# Nanobody designs against Gb from Venturia

Target, Gb: MSIQEKYDDAYKNAKNLKGGDQQDQLDFYGWAKVASGADFAEAKRPGGFDFQGKYKYGAWEKVVMAGLSKERAQEEYVKRFEELKNKHGLKA

Starting nanobody, numbered sequentially: DVQLQASGGGSVQAGGSLRLSCVASQNIERFFAMGWYRQVPGSQRERVALIILGKIKYAGSVEGRFTISRDNAKNSIYLQMNNLKPEDSAVYYCRADAVDEYWGQGTQVTVSS

A model of the two together, with the target as the first chain:
């Protein structure tokens, strides 16, 4: 399977992981924004009381500042998905 | 599928109390944020109370009167609403945040003078 096909599968199934924590969710968010080809230059800065938006923006910014390409972000997403699947299982 | 079920709404007189509950279909430990929002007809939903990465935030209009809490064992969050005022009347929604945001269906709170 191509990396795009592996990523699409992981993205579809991530909601069915039996485990993982709050930071895993933010990491997945950041990788998914870059993996989908979203342009950080067009990202809306969260308002002063948009606390959820601040964490999501920060998670996306982290991946961008690390210099990850679309393909590299897909690889990181798939790697973490497989780690969590192996550790915790996946719902049917 | 993440489903959130809000309950506990009702009618009370001003000064009264209500306790809202929100039960998630999955472990709430996976959500980096959970909270309560409310909406009156014709207005945008407004944040009432939020737990985000272990920190608690309240709207200024409810601070000191409302308390948000969570019970991981029951996959639930709660909103204890004390000293209710007519301006607290609204549909109350619970929300959870992971990669996606999820909303409950809402529960009506009506506070009469």
């Amino acid at each position: 399977m191509s990396i795009q096909e592996k990523y699409d599968d992981a993205y579809k199934n991530a909601k069915n992981l039996k485990g993982g924590d709050q930071q895993d969710q933010l990491d997945f968010y950041g990788w998914a924004k870059v993996a989908s080809g979203a342009d950080f230059a067009e990202a809306k800065r969260p308002g002063g009381f948009d606390f959820q938006g601040k964490y999501k923006y920060g998670a996306w910014e982290k991946v961008v500042m690390a210099g990850l390409s679309k393909e590299r972000a897909q690889e990181e997403y798939v790697k973490r998905f497989e780690e969590l699947k192996n550790k915790h299982g996946l719902k049917a | 599928d993440v489903q959130l079920q809000a309950s506990g709404g009702g009618s009370v007189q001003a000064g009264g109390s209500l306790r809202l509950s929100c039960v998630a279909s999955q472990n709430i430990e996976r959500f980096f944020a959970m909270g309560w929002y409310r909406q009156v007809p014709g207005s945008q939903r407004e944040r009432v109370a939020l737990i985000i990465l272990g920190k608690i935030k309240y709207a200024g209009s409810v601070e000191g009167r409302f308390t948000i809490s969570r019970d991981n064992a029951k996959n639930s969050i709660y909103l204890q609403m004390n000293n209710l005022k007519p301006e607290d009347s609204a549909v109350y929604y619970c929300r959870a945040d992971a990669v996606d945001e999820y909303w409950g269906q809402g529960t009506q709170v009506t506070v009469s003078s």

All structures and changes in binding described here were computed, not measured.

## Leu53→Pro

In this design, Leu53→Pro made the binder less sticky toward the target, as modelled. Proline kept this CDR2 position against target Gln22 and Tyr55, but binder Ile52 lost target Gln52, while binder Phe32 gained target Tyr55. The rigid ring may have distorted the loop. The starting sequence remained the current lead.

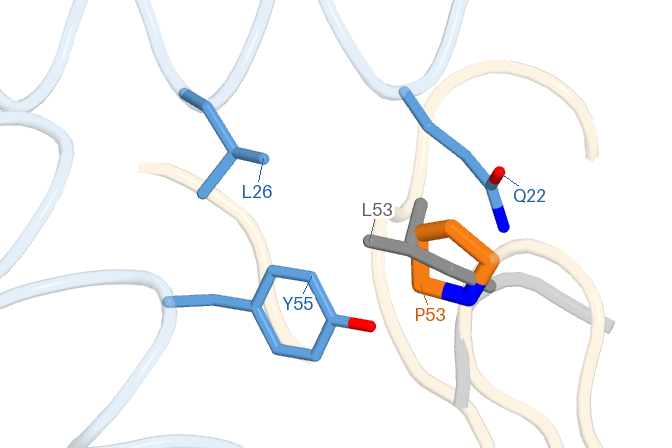
Leu53→Pro, with the old side chain gray, the new one orange, and target Gln22, Leu26 and Tyr55 blue. In every panel, a dashed line is a polar contact in that particular model; the discussion ignores those that don't recur across predictions.

## Arg30→Gln and Leu53→Phe

For the Arg30→Gln and Leu53→Phe variant, predicted affinity improved. In CDR1, Gln30 hydrogen-bonded to the target backbone at Leu17 and Gly19, replacing arginine's bond at Lys15. Phe53 kept leucine's contacts and also reached the hydrophobic target Leu26, and the backbone of binder Val99 gained a hydrogen bond to target Lys56. Either mutation could have been responsible, and both were carried forward.

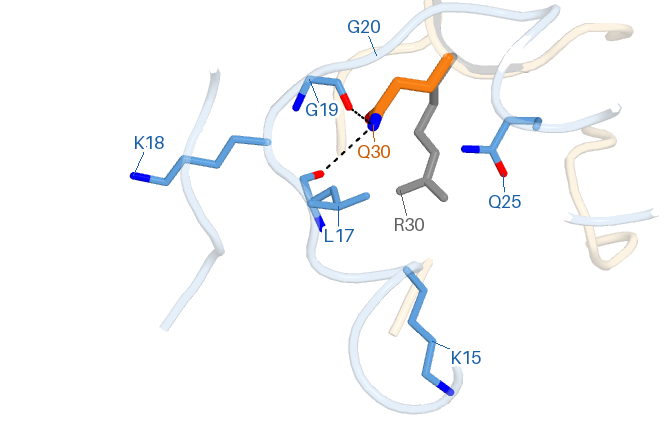
Arg30→Gln beside target Lys15, Leu17 and Gly19.

## Gln30→Asn and Phe53→Pro

Judged against the current lead, Gln30→Asn with Phe53→Pro conferred diminished predicted binding. The shorter Asn30 lost the bond to target Gly19, though its backbone gained one to Gln25, and Pro53 gave up target Leu26. Binder Ile52 again lost target Gln52, suggesting that proline was part of the problem.

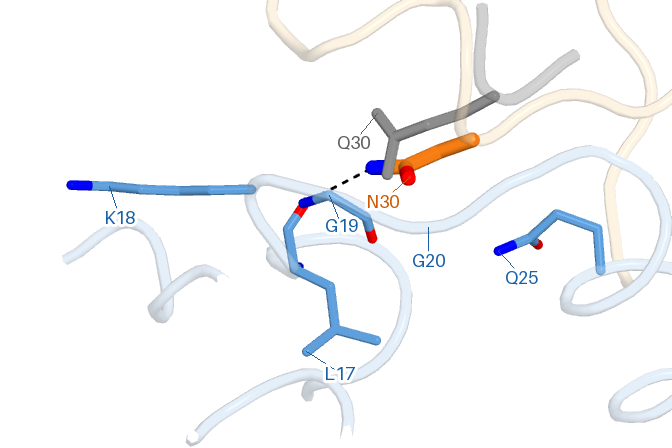
Gln30→Asn beside target Leu17, Gly19 and Gln25.

## Phe53→Tyr

The Phe53→Tyr mutant was predicted to bind about as well as the current lead. The ring kept its contacts and tyrosine added a hydrogen bond to target Gln23, but binder Phe31 lost its backbone bond to target Gln22. The two changes may have cancelled, and Phe53 stayed.

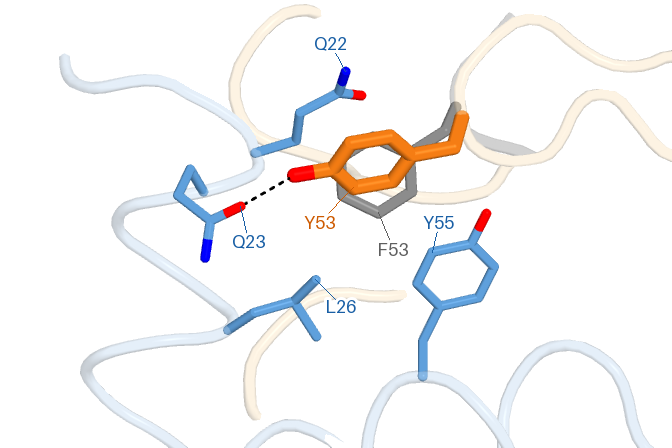
Phe53→Tyr beside target Gln22, Gln23, Leu26 and Tyr55.

## Phe31→Tyr and Ala98→Pro

Phe31→Tyr with Ala98→Pro was expected to weaken binding greatly. Binder Phe31 had bonded to target Gln22 through its backbone, and Ala98, in CDR3, had rested against target Gln25. The variant could not be placed reliably, so no new contacts explained the loss. Proline may have strained CDR3, but it was not tested alone.

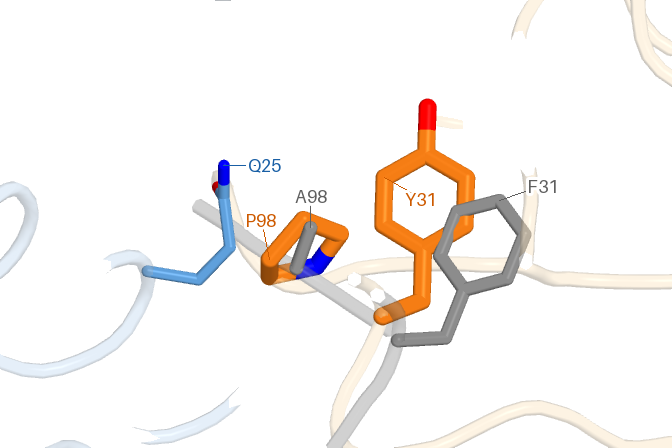
Ala98→Pro and Phe31→Tyr with target Gln25.

## Phe53→Met and Lys57→Ile

With Phe53→Met and Lys57→Ile, computed affinity increased. Both CDR2 positions kept their target partners: Gln22, Leu26 and Tyr55 for Met53, and Phe51 for Ile57. Binder Phe32 gained target Tyr55, and the backbone bond to target Gln22 passed from binder Phe31 to Glu29. Isoleucine plausibly suited an aromatic neighbour better than charged lysine did, and flexible methionine may have fitted more easily. Their effects were not separated, and both entered the current lead.

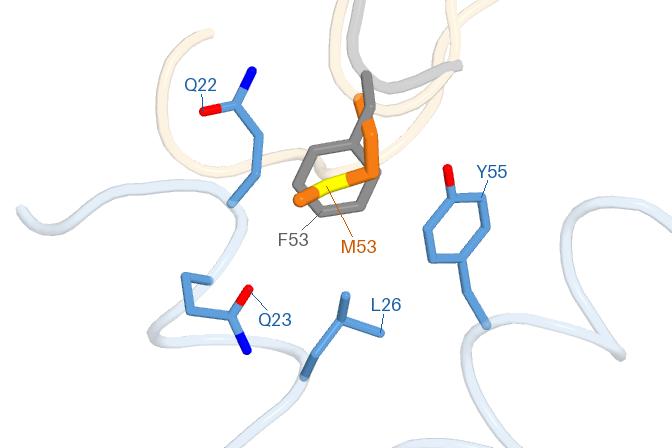
Phe53→Met beside target Gln22, Leu26 and Tyr55.

## Phe32→Asn and Ile52→Asp

Phe32→Asn with Ile52→Asp left the modelled binder far less sticky. Phe32, in CDR1, had lain among target Gln22, Leu26, Gln52, Tyr55 and Lys56, while binder Ile52 had met target Phe51, Gln52 and Tyr55. No dependable arrangement of the complex emerged. Small polar replacements probably covered these aromatic and aliphatic surfaces poorly.

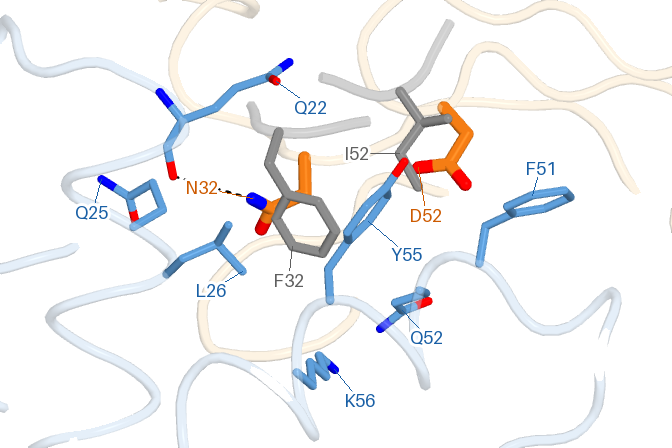
Phe32→Asn and Ile52→Asp beside target Leu26, Phe51, Gln52 and Tyr55.

## Phe31→Met and Ile52→Glu

For the Phe31→Met and Ile52→Glu variant, predicted affinity declined steeply. Its placement on the target was uncertain. Binder Phe31 had only grazed target Gln22, so the likelier cause was a charge replacing Ile52 beside the rings of target Phe51 and Tyr55, although neither mutation was isolated.

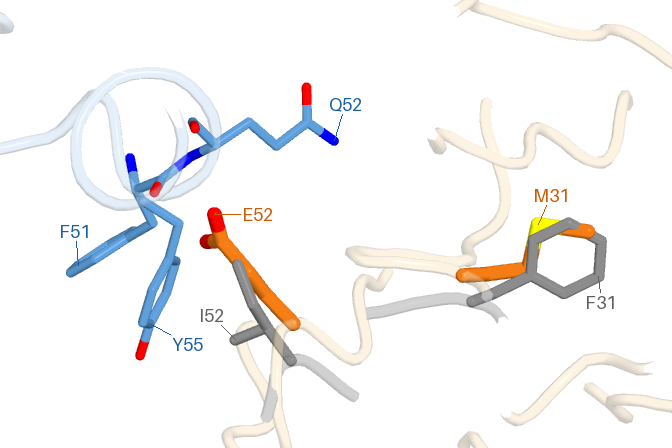
Ile52→Glu and Phe31→Met with target Phe51, Gln52 and Tyr55.

## Met53→Trp and Asp97→Thr

Compared with the current lead, Met53→Trp with Asp97→Thr gave much poorer computed binding. No trustworthy binding geometry was found. Tryptophan may have been too bulky for the space by target Gln22, Leu26 and Tyr55, or threonine may have broken the hydrogen bond from CDR3 Asp97 to target Gln52.

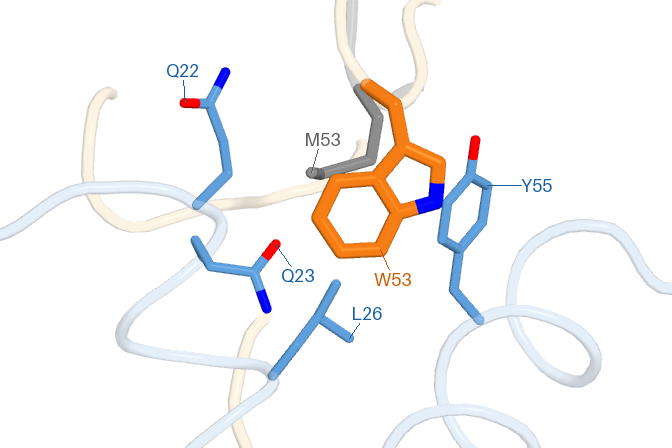
Met53→Trp laid onto the earlier design's pose, beside target Gln22, Leu26 and Tyr55.

## Asn27→Tyr and Phe32→Asp

Asn27→Tyr with Phe32→Asp was expected to weaken binding severely. The complex could not be modelled with confidence. In CDR1, Asn27 had merely brushed target Lys18, so suspicion fell mainly on exchanging the well-surrounded Phe32 ring for a short, charged side chain.

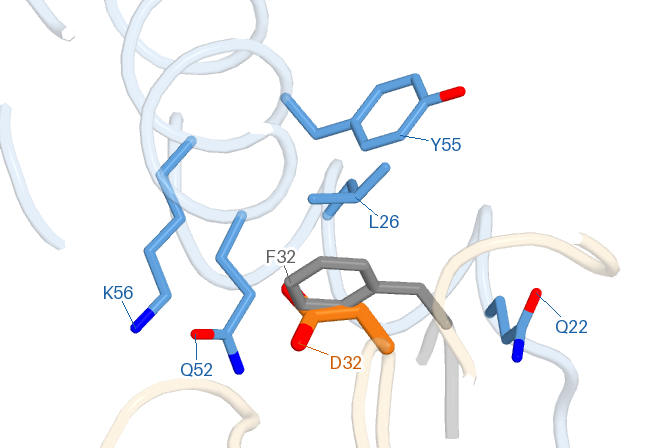
Phe32→Asp among target Gln22, Leu26, Gln52, Tyr55 and Lys56.

## Ile57→Leu and Ala98→Gly

The Ile57→Leu and Ala98→Gly mutant was predicted to bind less avidly than the current lead. Leu57 still met target Phe51, but Gly98 only skimmed target Gln25 and Lys56. Binder Glu29 and Gln30 also lost their bonds to target Gln22 and Gly19, respectively. Removing alanine's methyl group may have cost packing and loosened CDR3.

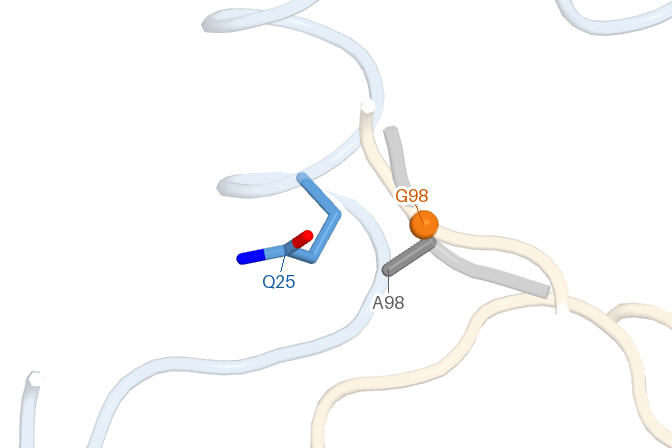
Ala98→Gly beside target Gln25.

## Phe31→Val and Ala98→Gly

With Phe31→Val and Ala98→Gly, modelled affinity decreased. Both new residues made only glancing contacts. Binder Asp97 gained a salt bridge to target Lys56, but binder Val99 lost its backbone bond to that lysine and exchanged target Tyr29 for Tyr11. Both Gly98 designs thus fared worse, which implicated glycine without isolating it.

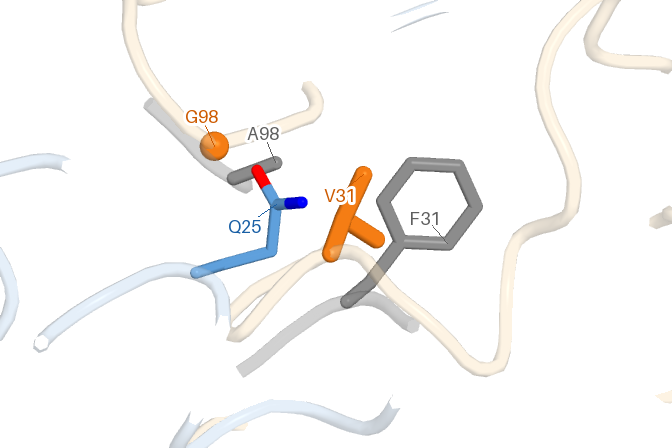
Ala98→Gly and Phe31→Val with target Gln25.

## Val99→Gln

In this design, Val99→Gln was predicted to render the binder stickier. Valine, in CDR3, had touched target Phe28 and Tyr29. The longer glutamine kept both, reached target Tyr11 and Tyr77, and hydrogen-bonded to Tyr77. Its backbone bond moved from target Lys56 to Gln25, and binder Phe31 took back the bond to target Gln22 from Glu29. A long side chain with an amide tip apparently suited this tyrosine-rich site, which offered both rings and hydroxyls. Gln99 joined the current lead.

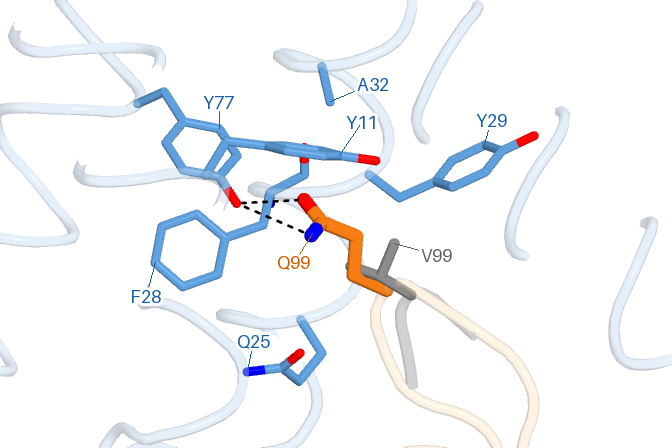
Val99→Gln among target Tyr11, Gln25, Phe28, Tyr29 and Tyr77.

## Phe32→Ala

For the Phe32→Ala variant, computed affinity fell sharply. Alanine retained only target Leu26, losing Gln22, Gln52, Tyr55 and Lys56, and binder Arg95 came close to the like-charged target Lys56. This single mutation showed the importance of Phe32, which the paired asparagine and aspartate designs had suggested.

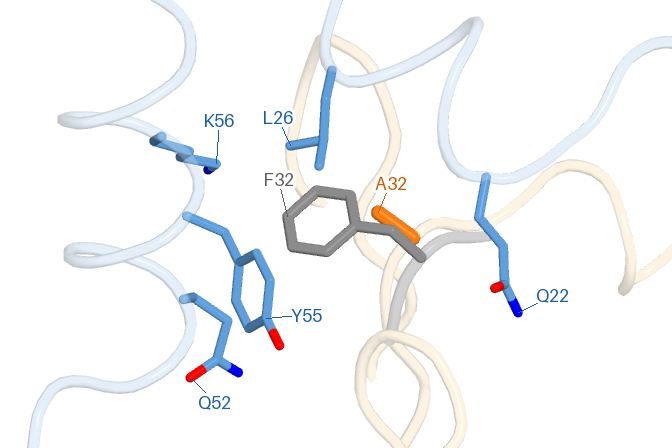
Phe32→Ala among target Gln22, Leu26, Gln52, Tyr55 and Lys56.

## Arg95→Phe

Judged against the current lead, Arg95→Phe conferred greatly diminished predicted binding. This CDR3 position still touched target Gln52, but binder Leu50 lost target Phe51 and Gln52. Binder Asp97 lost its hydrogen bond to target Gln52 while gaining a salt bridge to Lys56. The stiff ring probably displaced its neighbours.

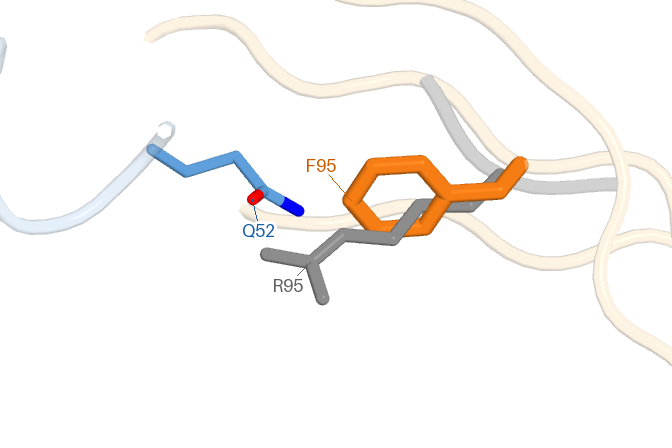
Arg95→Phe beside target Gln52.

## Gln30→Ser

The Gln30→Ser mutant was expected to bind much as the current lead did. Serine gave up the hydrogen bond to target Leu17 and the contact with Gly19, touching Asp21 instead. That bond therefore seemed dispensable, though Gln30 was retained.

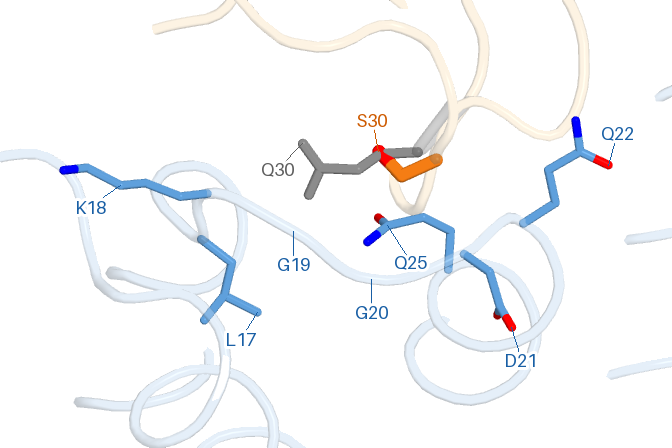
Gln30→Ser beside target Leu17, Gly19 and Asp21.

## The final design and what Gb favored

The best design carried Arg30→Gln, Leu53→Met, Lys57→Ile and Val99→Gln. It had a confidently modelled interface and was predicted to bind far better than the starting nanobody.

Final sequence: DVQLQASGGGSVQAGGSLRLSCVASQNIEQFFAMGWYRQVPGSQRERVALIIMGKIIYAGSVEGRFTISRDNAKNSIYLQMNNLKPEDSAVYYCRADAQDEYWGQGTQVTVSS

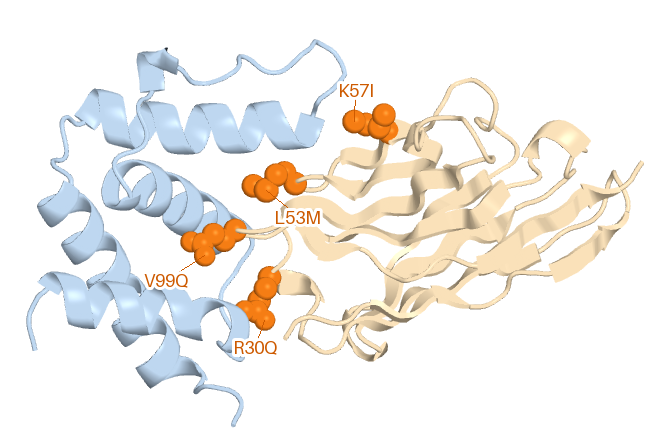
The final complex, with the target pale blue, the binder pale orange and the side chains that differ from the start as orange spheres.

The predictions favored hydrophobic cover for the helical surface around target Leu26, Phe51 and Tyr55. On the binder, that meant a large ring at Phe32 and, on the evidence of paired mutations, nonpolar side chains at Ile52, Met53 and Ile57. They also favored a long, neutral, polar residue at binder position 99 to reach target Tyr77, and keeping binder Arg95 and Asp97 around target Gln52. Binder Tyr37, Arg47, Leu50 and Lys55 also made contacts but were never varied, while position 30 accepted glutamine or serine.

The predictions disfavored shrinking binder Phe32, placing proline at 53 and placing phenylalanine at 95. Acidic residues at binder position 52, glycine or proline at 98, and Trp53 with Thr97 also fared poorly, though only tested in double mutants. An added hydrogen bond or salt bridge did not by itself ensure a predicted gain.